# Designing an antibody Fv against an archaeal DUF5050 protein

The binder, an antibody Fv, covers a largely acidic surface of an archaeal DUF5050 domain-containing protein. There, a carboxylate-rich stretch near the N-terminus lies beside a strand that presents glutamates, an isoleucine and a lysine.

Target sequence: MGEKLEELDIEKESGWLYYAKNVDGTLSVFRSKMNRGGGKMDNPEREEIKSTDLKPDYSKYIYYVDGDGDIARAERKNA

Starting design: VH: QVQLQESGPGLVKPSQTLSLTCSFSGFSRPASRMSFGWIRQPSGKGLEWLAYIYGKGRTYYNPSLKSRLTISKDTSKNQVSLKITSVTAADTAVYFCARKPNRRLAYWGQGTLVTVSS VL: DIQMTQSTSSLSASVGDRVTITCRASQRINGHLAWYQQKPGKAVKLLIYYASSLQSGVPSRFSGSGSGTDYTLTISSLQQEDFATYFCQQYNYGSYTFGQGTKLEIK

The predicted pose of the binder on its target:
């Protein structure tokens, strides 16, 4: 069950993967360029899209960018 | 082709409300999922960011002007509007609207001059 | 509140020159920096975002670099159409500010 933490309203573009990443203790949203065929690239183009003041607790949660372009979390299970 | 066009009153008297409209077209993304901003440039000065509006309608204002500003978006007309209340001569500027995908001001209109004069 | 300083307000150069325009932030902005080109009566044009990423449709003679507080825009071989005013802008979370601009004039 996911919980929306902050509405970032990120405009997702085709061909990019969007994800949450810890940068110096707080979450930021990044994007990485995907291969046209869906495979991994050796050195994908990356961009930090937006920073937040959200401090992750990875002992309890995973963090992600949801379908609305907002940052969200889900509880870790059987970790 | 992508276009943004500002329109405004040209001349506004002090203490009145300045109303600006930006019409946009040529984008493949629906207006309800597009973010926009307003920027101004007083004569002989640099650029000053005023406000932006997210695709879902959330707004964000420059703190130095926040109490006087209102940004809105009419998705049925493909328009973004800005109001500035209680204008003074300091509000004389060229006003630009811009398309703002993911925090960058990727496409700008040509600007519209507004003069505040008694 | 982050101030952006472009120490040079006006710069003269000739077609074919390599030109570098600098921009300094009052605090670290983590690469959240854009460069814009402004010509009178024309729409402002985004050139560079995220310090070094080239906007689609911008000629490859434009490039950006820098980190922390110090950033540069480079035009590797100046063309006639490049005479304009150039602004840097930081867009770190929660604020937007522009440099004062650098006017690039024909020598």
């Amino acid at each position: 069950m996911g919980e929306k933490l902050e509405e970032l309203d990120i405009e997702k573009e085709s061909g990019w993967l969007y994800y949450a990443k810890n940068v110096d203790g707080t979450l930021s949203v990044f994007r990485s360029k995907m291969n046209r065929g869906g495979g991994k690239m050796d050195n994908p183009e990356r961009e930090e899209i937006k920073s937040t003041d959200l401090k992750p607790d990875y002992s309890k949660y995973i963090y992600y960018v949801d379908g609305d372009g907002d940052i969200a979390r889900a509880e870790r299970k059987n970790a | 082709q992508v276009q943004l066009q500002e329109s405004g009153p040209g001349l506004v008297k002090p203490s009145q409300t300045l109303s600006l409209t930006c019409s946009f077209s040529g984008f493949s993304r629906p207006a309800s999922r597009m973010s926009f901003g307003w920027i101004r440039q007083p004569s002989g000065k640099g650029l000053e960011w005023l406000a932006y509006i997210y695709g879902k309608g959330r707004t964000y204002y420059n703190p130095s002007l926040k109490s006087r500003l209102t940004i809105s978006k009419d998705t049925s007309k493909n328009q973004v509007s800005l109001k500035i209340t209680s204008v003074t001569a300091a509000d004389t500027a060229v006003y630009f609207c811009a398309r703002k995908p993911n925090r960058r001001l990727a496409y700008w209109g040509q600007g519209t001059l507004v003069t505040v004069s008694s | 509140d982050i101030q952006m300083t472009q120490s040079t307000s006006s710069l003269s150069a000739s077609v074919g020159d390599r030109v570098t325009i600098t921009c300094r932030a009052s605090q670290r902005i983590n690469g959240h920096l854009a460069w814009y080109q402004q010509k009178p009566g024309k729409a402002v044009k985004l050139l560079i975002y995220y310090a070094s990423s080239l906007q689609s449709g911008v000629p490859s003679r434009f490039s950006g670099s820098g980190s922390g507080t110090d950033y540069t825009l480079t035009i590797s071989s100046l063309q006639q159409e490049d005479f304009a005013t150039y602004f840097c802008q930081q867009y770190n979370y929660g604020s937007y500010t522009f440099g004062q601009g650098t006017k690039l004039e024909i020598k």

Residues are numbered sequentially along each chain, not by an antibody scheme. At the start, the heavy-chain loops face target Glu7, Asp9 and Glu11, while the light chain covers target Glu47 and Glu48. All structures and binding effects here are computed with a model, not measured.

## 1. Heavy-chain K56R + light-chain N30R

Heavy-chain Lys56, in CDR-H2, forms salt bridges with target Asp68 and Asp70, while light-chain Asn30, in CDR-L1, makes no lasting contact. Predicted affinity is far higher, and both swaps are kept.

Arg56 pairs with target Glu7, Asp9 and Asp70 despite nearby Lys4, and Arg30 reaches target Glu48. Arginine's broad charged group probably suits these clustered carboxylates, though neither swap can be credited alone.

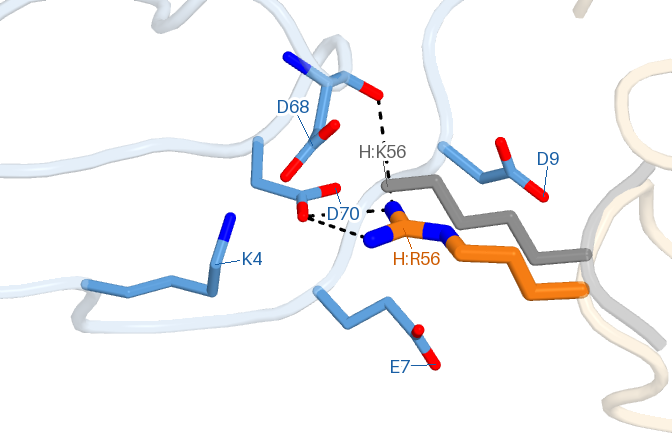
Heavy-chain K56R, with the old side chain gray, the new one orange, and target Lys4, Glu7, Asp9, Asp68 and Asp70 blue. Here and below, any dashes link polar atoms that lie close in one sampled model; the text goes by what most predictions agree on, which may be fewer bonds.

## 2. Light-chain Y49W + Y50V

Framework Tyr49 rests against target Glu47; Tyr50, in CDR-L2, covers target Glu47 and Glu48 and hydrogen-bonds to the latter's backbone. The variant comes out behind the best design so far in the prediction and is dropped.

Trp49 shifts to target Arg31 and Ile49, and Val50 touches target Glu47 and Ile49. Valine has no hydroxyl, so the lost backbone bond may contribute.

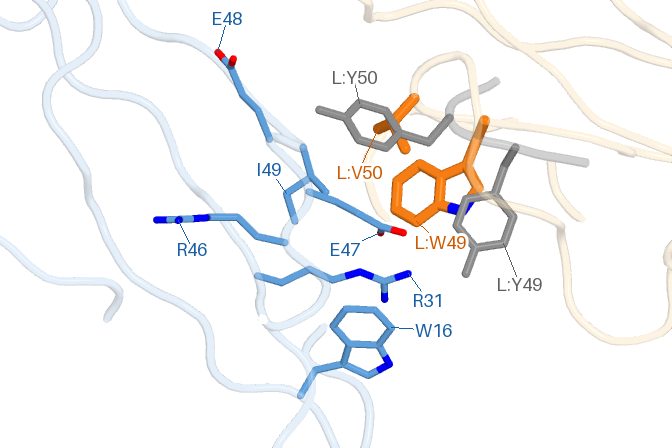
Light-chain Y49W + Y50V beside target Arg31, Glu47, Glu48 and Ile49.

## 3. Heavy-chain Y54L

In the best design so far, Tyr54 of CDR-H2 only grazes target Asp9. Computed binding goes up, and the swap is carried forward.

Leu54 sits snugly against that aspartate, suggesting that a smaller, branched hydrophobic side chain fits here better than a ring.

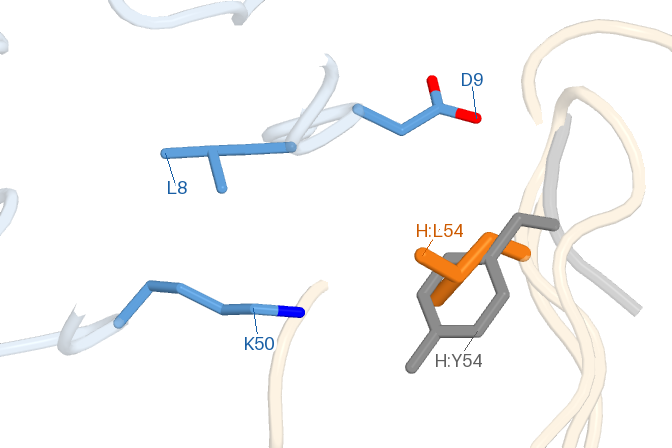
Heavy-chain Y54L near target Leu8, Asp9 and Lys50.

## 4. Heavy-chain P101I

Pro101, in CDR-H3, makes only glancing contact with target Glu11 and Glu13. The swap is predicted to impair binding and is not kept.

Ile101 is just as peripheral, so contacts do not explain the result. Proline may help shape this version of the loop.

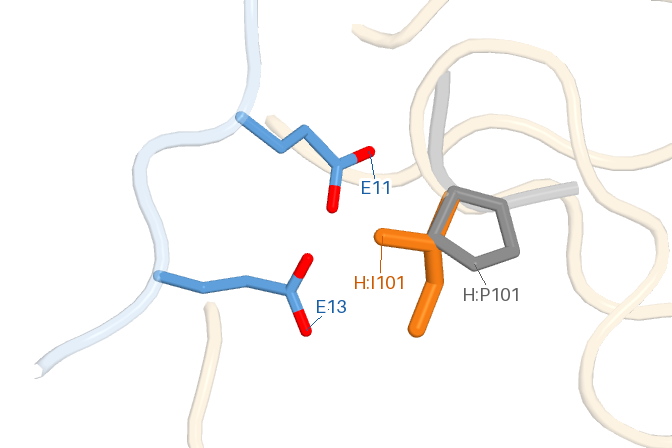
Heavy-chain P101I near target Glu11 and Glu13.

## 5. Heavy-chain S35F + R56S

Ser35, in CDR-H1, hydrogen-bonds to target Glu11, and Arg56 pairs with target Asp9 and Asp70. By the model, this variant is far less likely to bind, and it is discarded.

The binder cannot be placed reliably, so its contacts are unknown. Crowding by phenylalanine and loss of arginine's charge are both plausible causes.

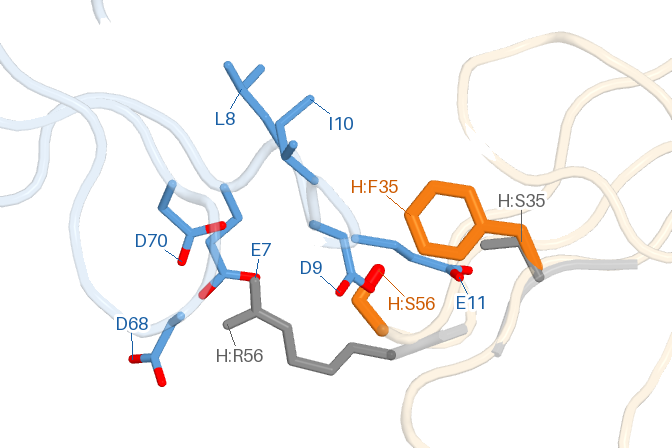
Heavy-chain S35F + R56S laid onto the earlier design's pose, near target Asp9, Glu11 and Asp70.

## 6. Heavy-chain L54K

Leu54 lies against target Asp9. With lysine there, predicted affinity is far lower, so leucine stays.

The model finds no dependable arrangement for the complex. Although the aspartate offers an opposite charge, target Leu8 and Lys50 are also close, and may make this a poor place to bury a positive group.

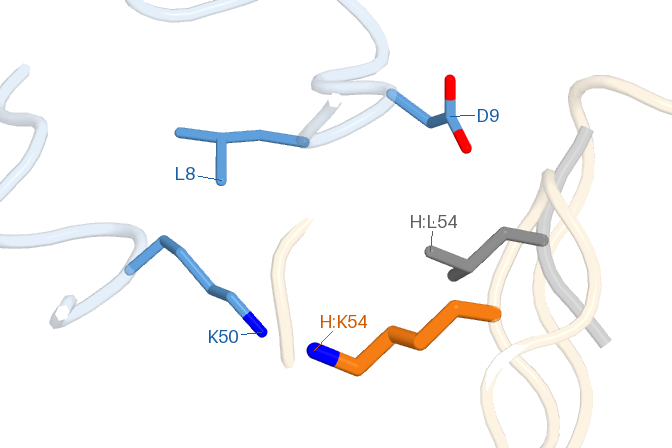
Heavy-chain L54K with target Leu8, Asp9 and Lys50.

## 7. Heavy-chain R103Y + light-chain N92Y

Heavy-chain Arg103, in CDR-H3, touches target Ile49 and hydrogen-bonds to its backbone; light-chain Asn92, in CDR-L3, has no regular partner. Computed binding is about level, and the best design so far stands.

Tyr103 leans on target Lys50 and Tyr92 on target Ser51. The new packing may simply offset the lost hydrogen bond.

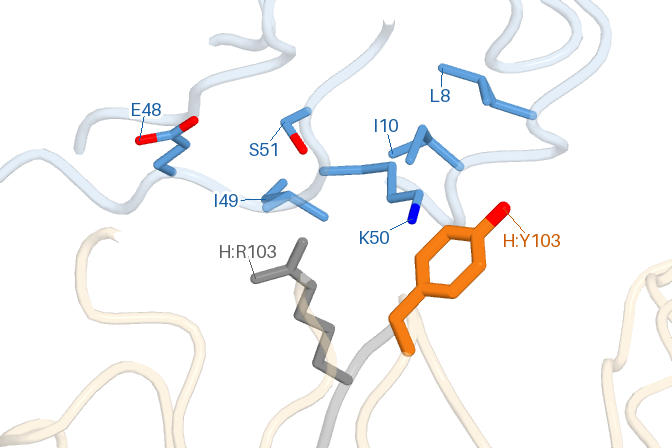
Heavy-chain R103Y near target Ile49, Lys50 and Ser51.

## 8. Heavy-chain R56K + R58K + P101I + light-chain R30N

Heavy-chain Arg56 pairs with target Asp9 and Asp70, Arg58 bonds to the backbone of target Glu7, and Pro101 skims target Glu11 and Glu13. Light-chain Arg30 pairs with target Glu48. The variant comes out far behind in the prediction and is set aside.

Lys56 forms salt bridges with target Glu7 and Asp70 but not Asp9, and Ile101 meets target Glu13. Lys58 and Asn30 disengage. Giving up the arginines probably contributes, though P101I is also unfavorable alone.

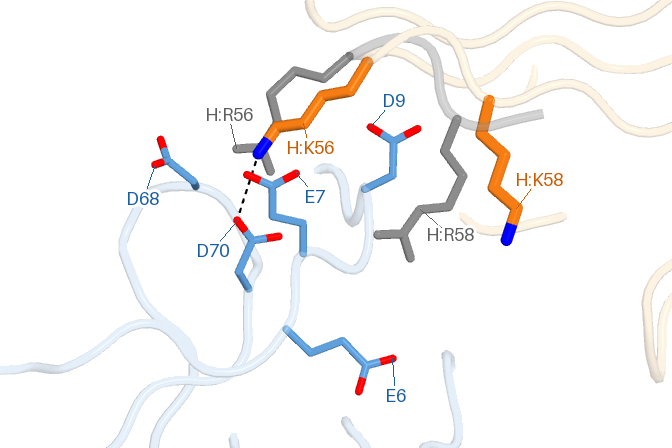
Heavy-chain R56K + R58K near target Glu7, Asp9 and Asp70.

## 9. Heavy-chain R58K + K100V + P101I + R103Y

Arg58 and Arg103 hydrogen-bond to the target backbone at Glu7 and Ile49 respectively, while Lys100 and Pro101 brush target Glu11. Together the swaps are predicted to improve binding, and all are carried forward.

Tyr103 lies against target Ile10 and Lys50 and bonds to the backbone of target Leu8. Lys58 touches target Glu7, while Val100 and Ile101 stay marginal. The tyrosine may help by spanning the target's loop and strand. However, R103Y brings no net gain in variant 7 and P101I loses alone, so the benefit seems to depend on the combination.

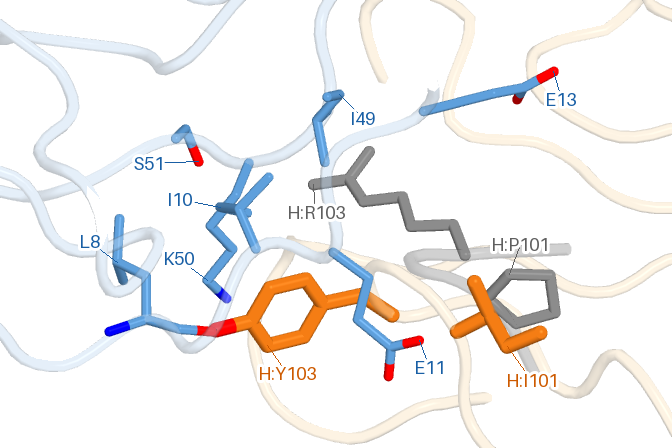
Heavy-chain P101I + R103Y among target Leu8, Ile10, Glu11 and Lys50.

## 10. Heavy-chain R56N + I101K + Y103R + light-chain R30N

Heavy-chain Arg56 now pairs with target Asp9, Asp68 and Asp70, Ile101 grazes target Glu11, and Tyr103 spans target Ile10 and Lys50. Light-chain Arg30 engages target Val23 and Glu48. Computed binding goes down sharply, and none of the swaps is kept.

Lys101 gains a salt bridge to target Glu13, but Asn56 and Arg103 hardly reach the target and Asn30 loses contact. The new charge pair apparently cannot replace what is lost.

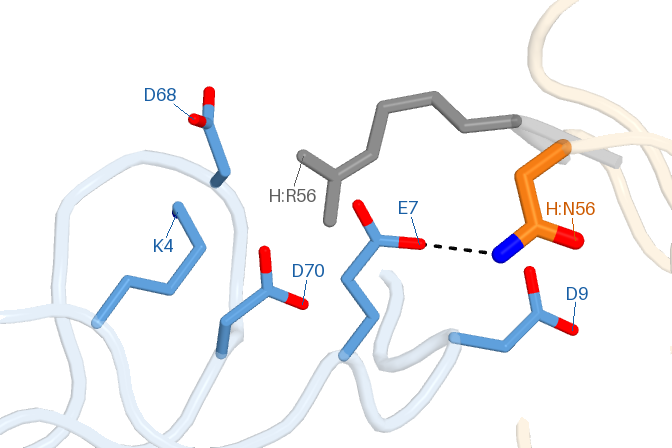
Heavy-chain R56N facing target Glu7, Asp9, Asp68 and Asp70.

## 11. Heavy-chain N102D

Asn102, in CDR-H3, nestles among target Ile10, Glu11 and Ile49 and bonds to the Glu11 backbone. Predicted affinity is lower, so asparagine remains.

Asp102 keeps that bond and the isoleucine contacts but no longer presses against Glu11. A negative charge is probably costly between hydrophobic side chains and next to a glutamate.

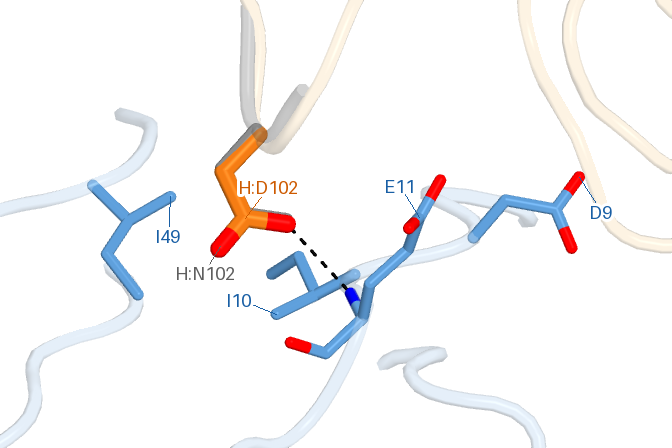
Heavy-chain N102D among target Ile10, Glu11 and Ile49.

## 12. Heavy-chain Y60G

Tyr60, in CDR-H2, has only faint contact with target Glu7. The prediction is essentially unchanged, and the swap is not adopted.

Gly60 makes no lasting contact, while heavy-chain Lys58 gains a salt bridge to target Glu6. The ring appears to contribute little to the interface.

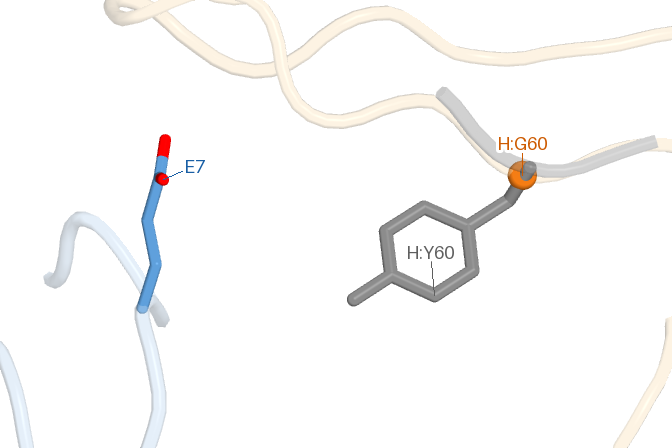
Heavy-chain Y60G near target Glu7.

## 13. Heavy-chain I101Y + Y103T + light-chain Y49W + N92D

Heavy-chain Ile101 skims target Glu11, and Tyr103 contacts target Leu8, Ile10 and Lys50. Light-chain Tyr49 hydrogen-bonds to target Arg31, and Asn92 now engages target Lys50 and Ser51. The model finds this variant much less likely to bind, and it is dropped.

Tyr101 gains a bond to target Glu13. Thr103 touches only the target's strand, Trp49 loses the bond to target Arg31, and Asp92 keeps bonds to target Ser51 but loses its packing. Any of these losses could contribute.

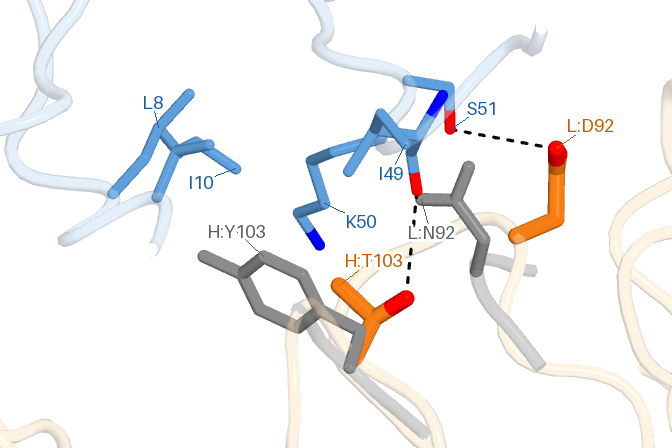
Heavy-chain Y103T + light-chain N92D near target Ile10, Ile49, Lys50 and Ser51.

## 14. Heavy-chain R33Q + N102G

Arg33, in CDR-H1, forms salt bridges with target Asp9 and Asp68; Asn102 fills the space by target Ile10, Glu11 and Ile49. Computed binding goes down, leaving the best design so far in place.

Gln33 merely brushes target Glu11, as Gly102 does target Ile49. Lost charge pairing, lost packing or both could be responsible.

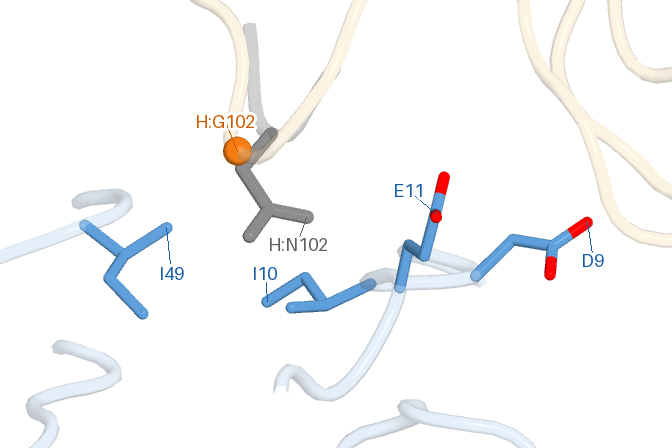
Heavy-chain N102G beside target Ile10, Glu11 and Ile49.

## 15. Heavy-chain R29N + R33Q + light-chain Y50W + S53G

In CDR-H1, Arg29 pairs with target Glu11, and Arg33 with target Asp9 and Asp68. Light-chain Tyr50 bonds to the backbone of target Glu48, while Ser53 has no consistent partner. The variant comes out far behind in the prediction and is not kept.

Asn29 and Gln33 lose the salt bridges, Trp50 covers target Glu47 and Glu48 without the backbone bond, and Gly53 stays unengaged. Removing positive charge from this acidic interface is likely part of the cost.

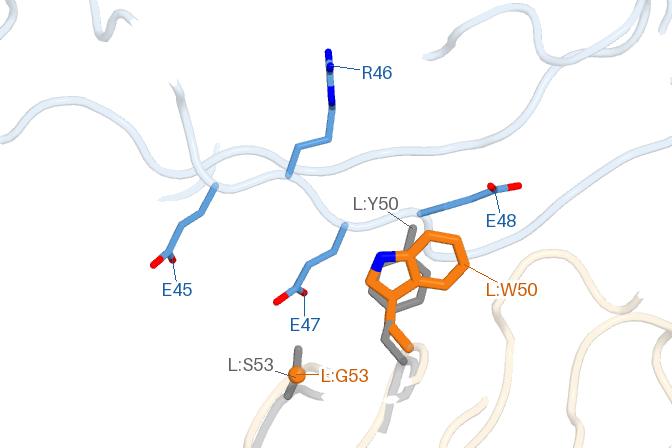
Light-chain Y50W + S53G near target Glu47 and Glu48.

## What the target wants from a binder

The best design overall is variant 9, with predicted affinity far higher than the start and a confidently modelled interface. It carries heavy-chain Y54L + K56R + R58K + K100V + P101I + R103Y and light-chain N30R.

Final design: VH: QVQLQESGPGLVKPSQTLSLTCSFSGFSRPASRMSFGWIRQPSGKGLEWLAYILGRGKTYYNPSLKSRLTISKDTSKNQVSLKITSVTAADTAVYFCARVINYRLAYWGQGTLVTVSS VL: DIQMTQSTSSLSASVGDRVTITCRASQRIRGHLAWYQQKPGKAVKLLIYYASSLQSGVPSRFSGSGSGTDYTLTISSLQQEDFATYFCQQYNYGSYTFGQGTKLEIK

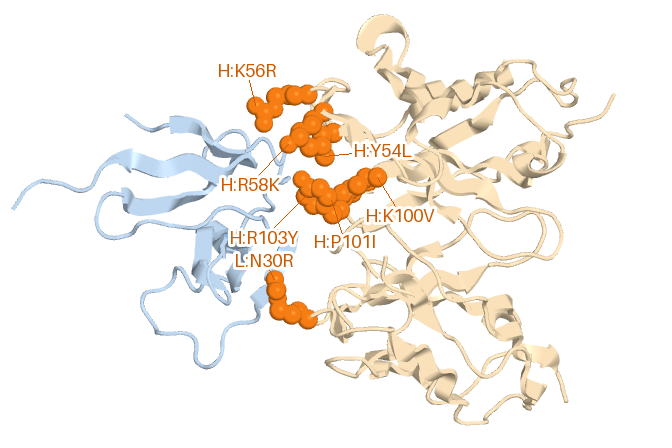
The final complex, with the target pale blue, the binder pale orange and side chains that differ from the start as orange spheres.

The predictions favor arginines facing the target's carboxylates: heavy-chain Arg33 and Arg56 at the cluster around Asp9 and Asp68, heavy-chain Arg29 at Glu11, and light-chain Arg30 at Glu48. This evidence comes from combined swaps, so individual shares are uncertain.

Between the charges, they favor uncharged side chains that fit closely: leucine at heavy-chain 54 and asparagine at heavy-chain 102. The favored design also has tyrosines at heavy-chain 103 and light-chain 50, each combining packing with a hydrogen bond to the target backbone. Heavy-chain Tyr60 appears dispensable.

The predictions argue against lysine at heavy-chain 54, aspartate at heavy-chain 102, and trading the salt-bridging arginines for neutral residues. Less certainly, they disfavor phenylalanine at heavy-chain 35 and tryptophan at light-chain 49 or 50.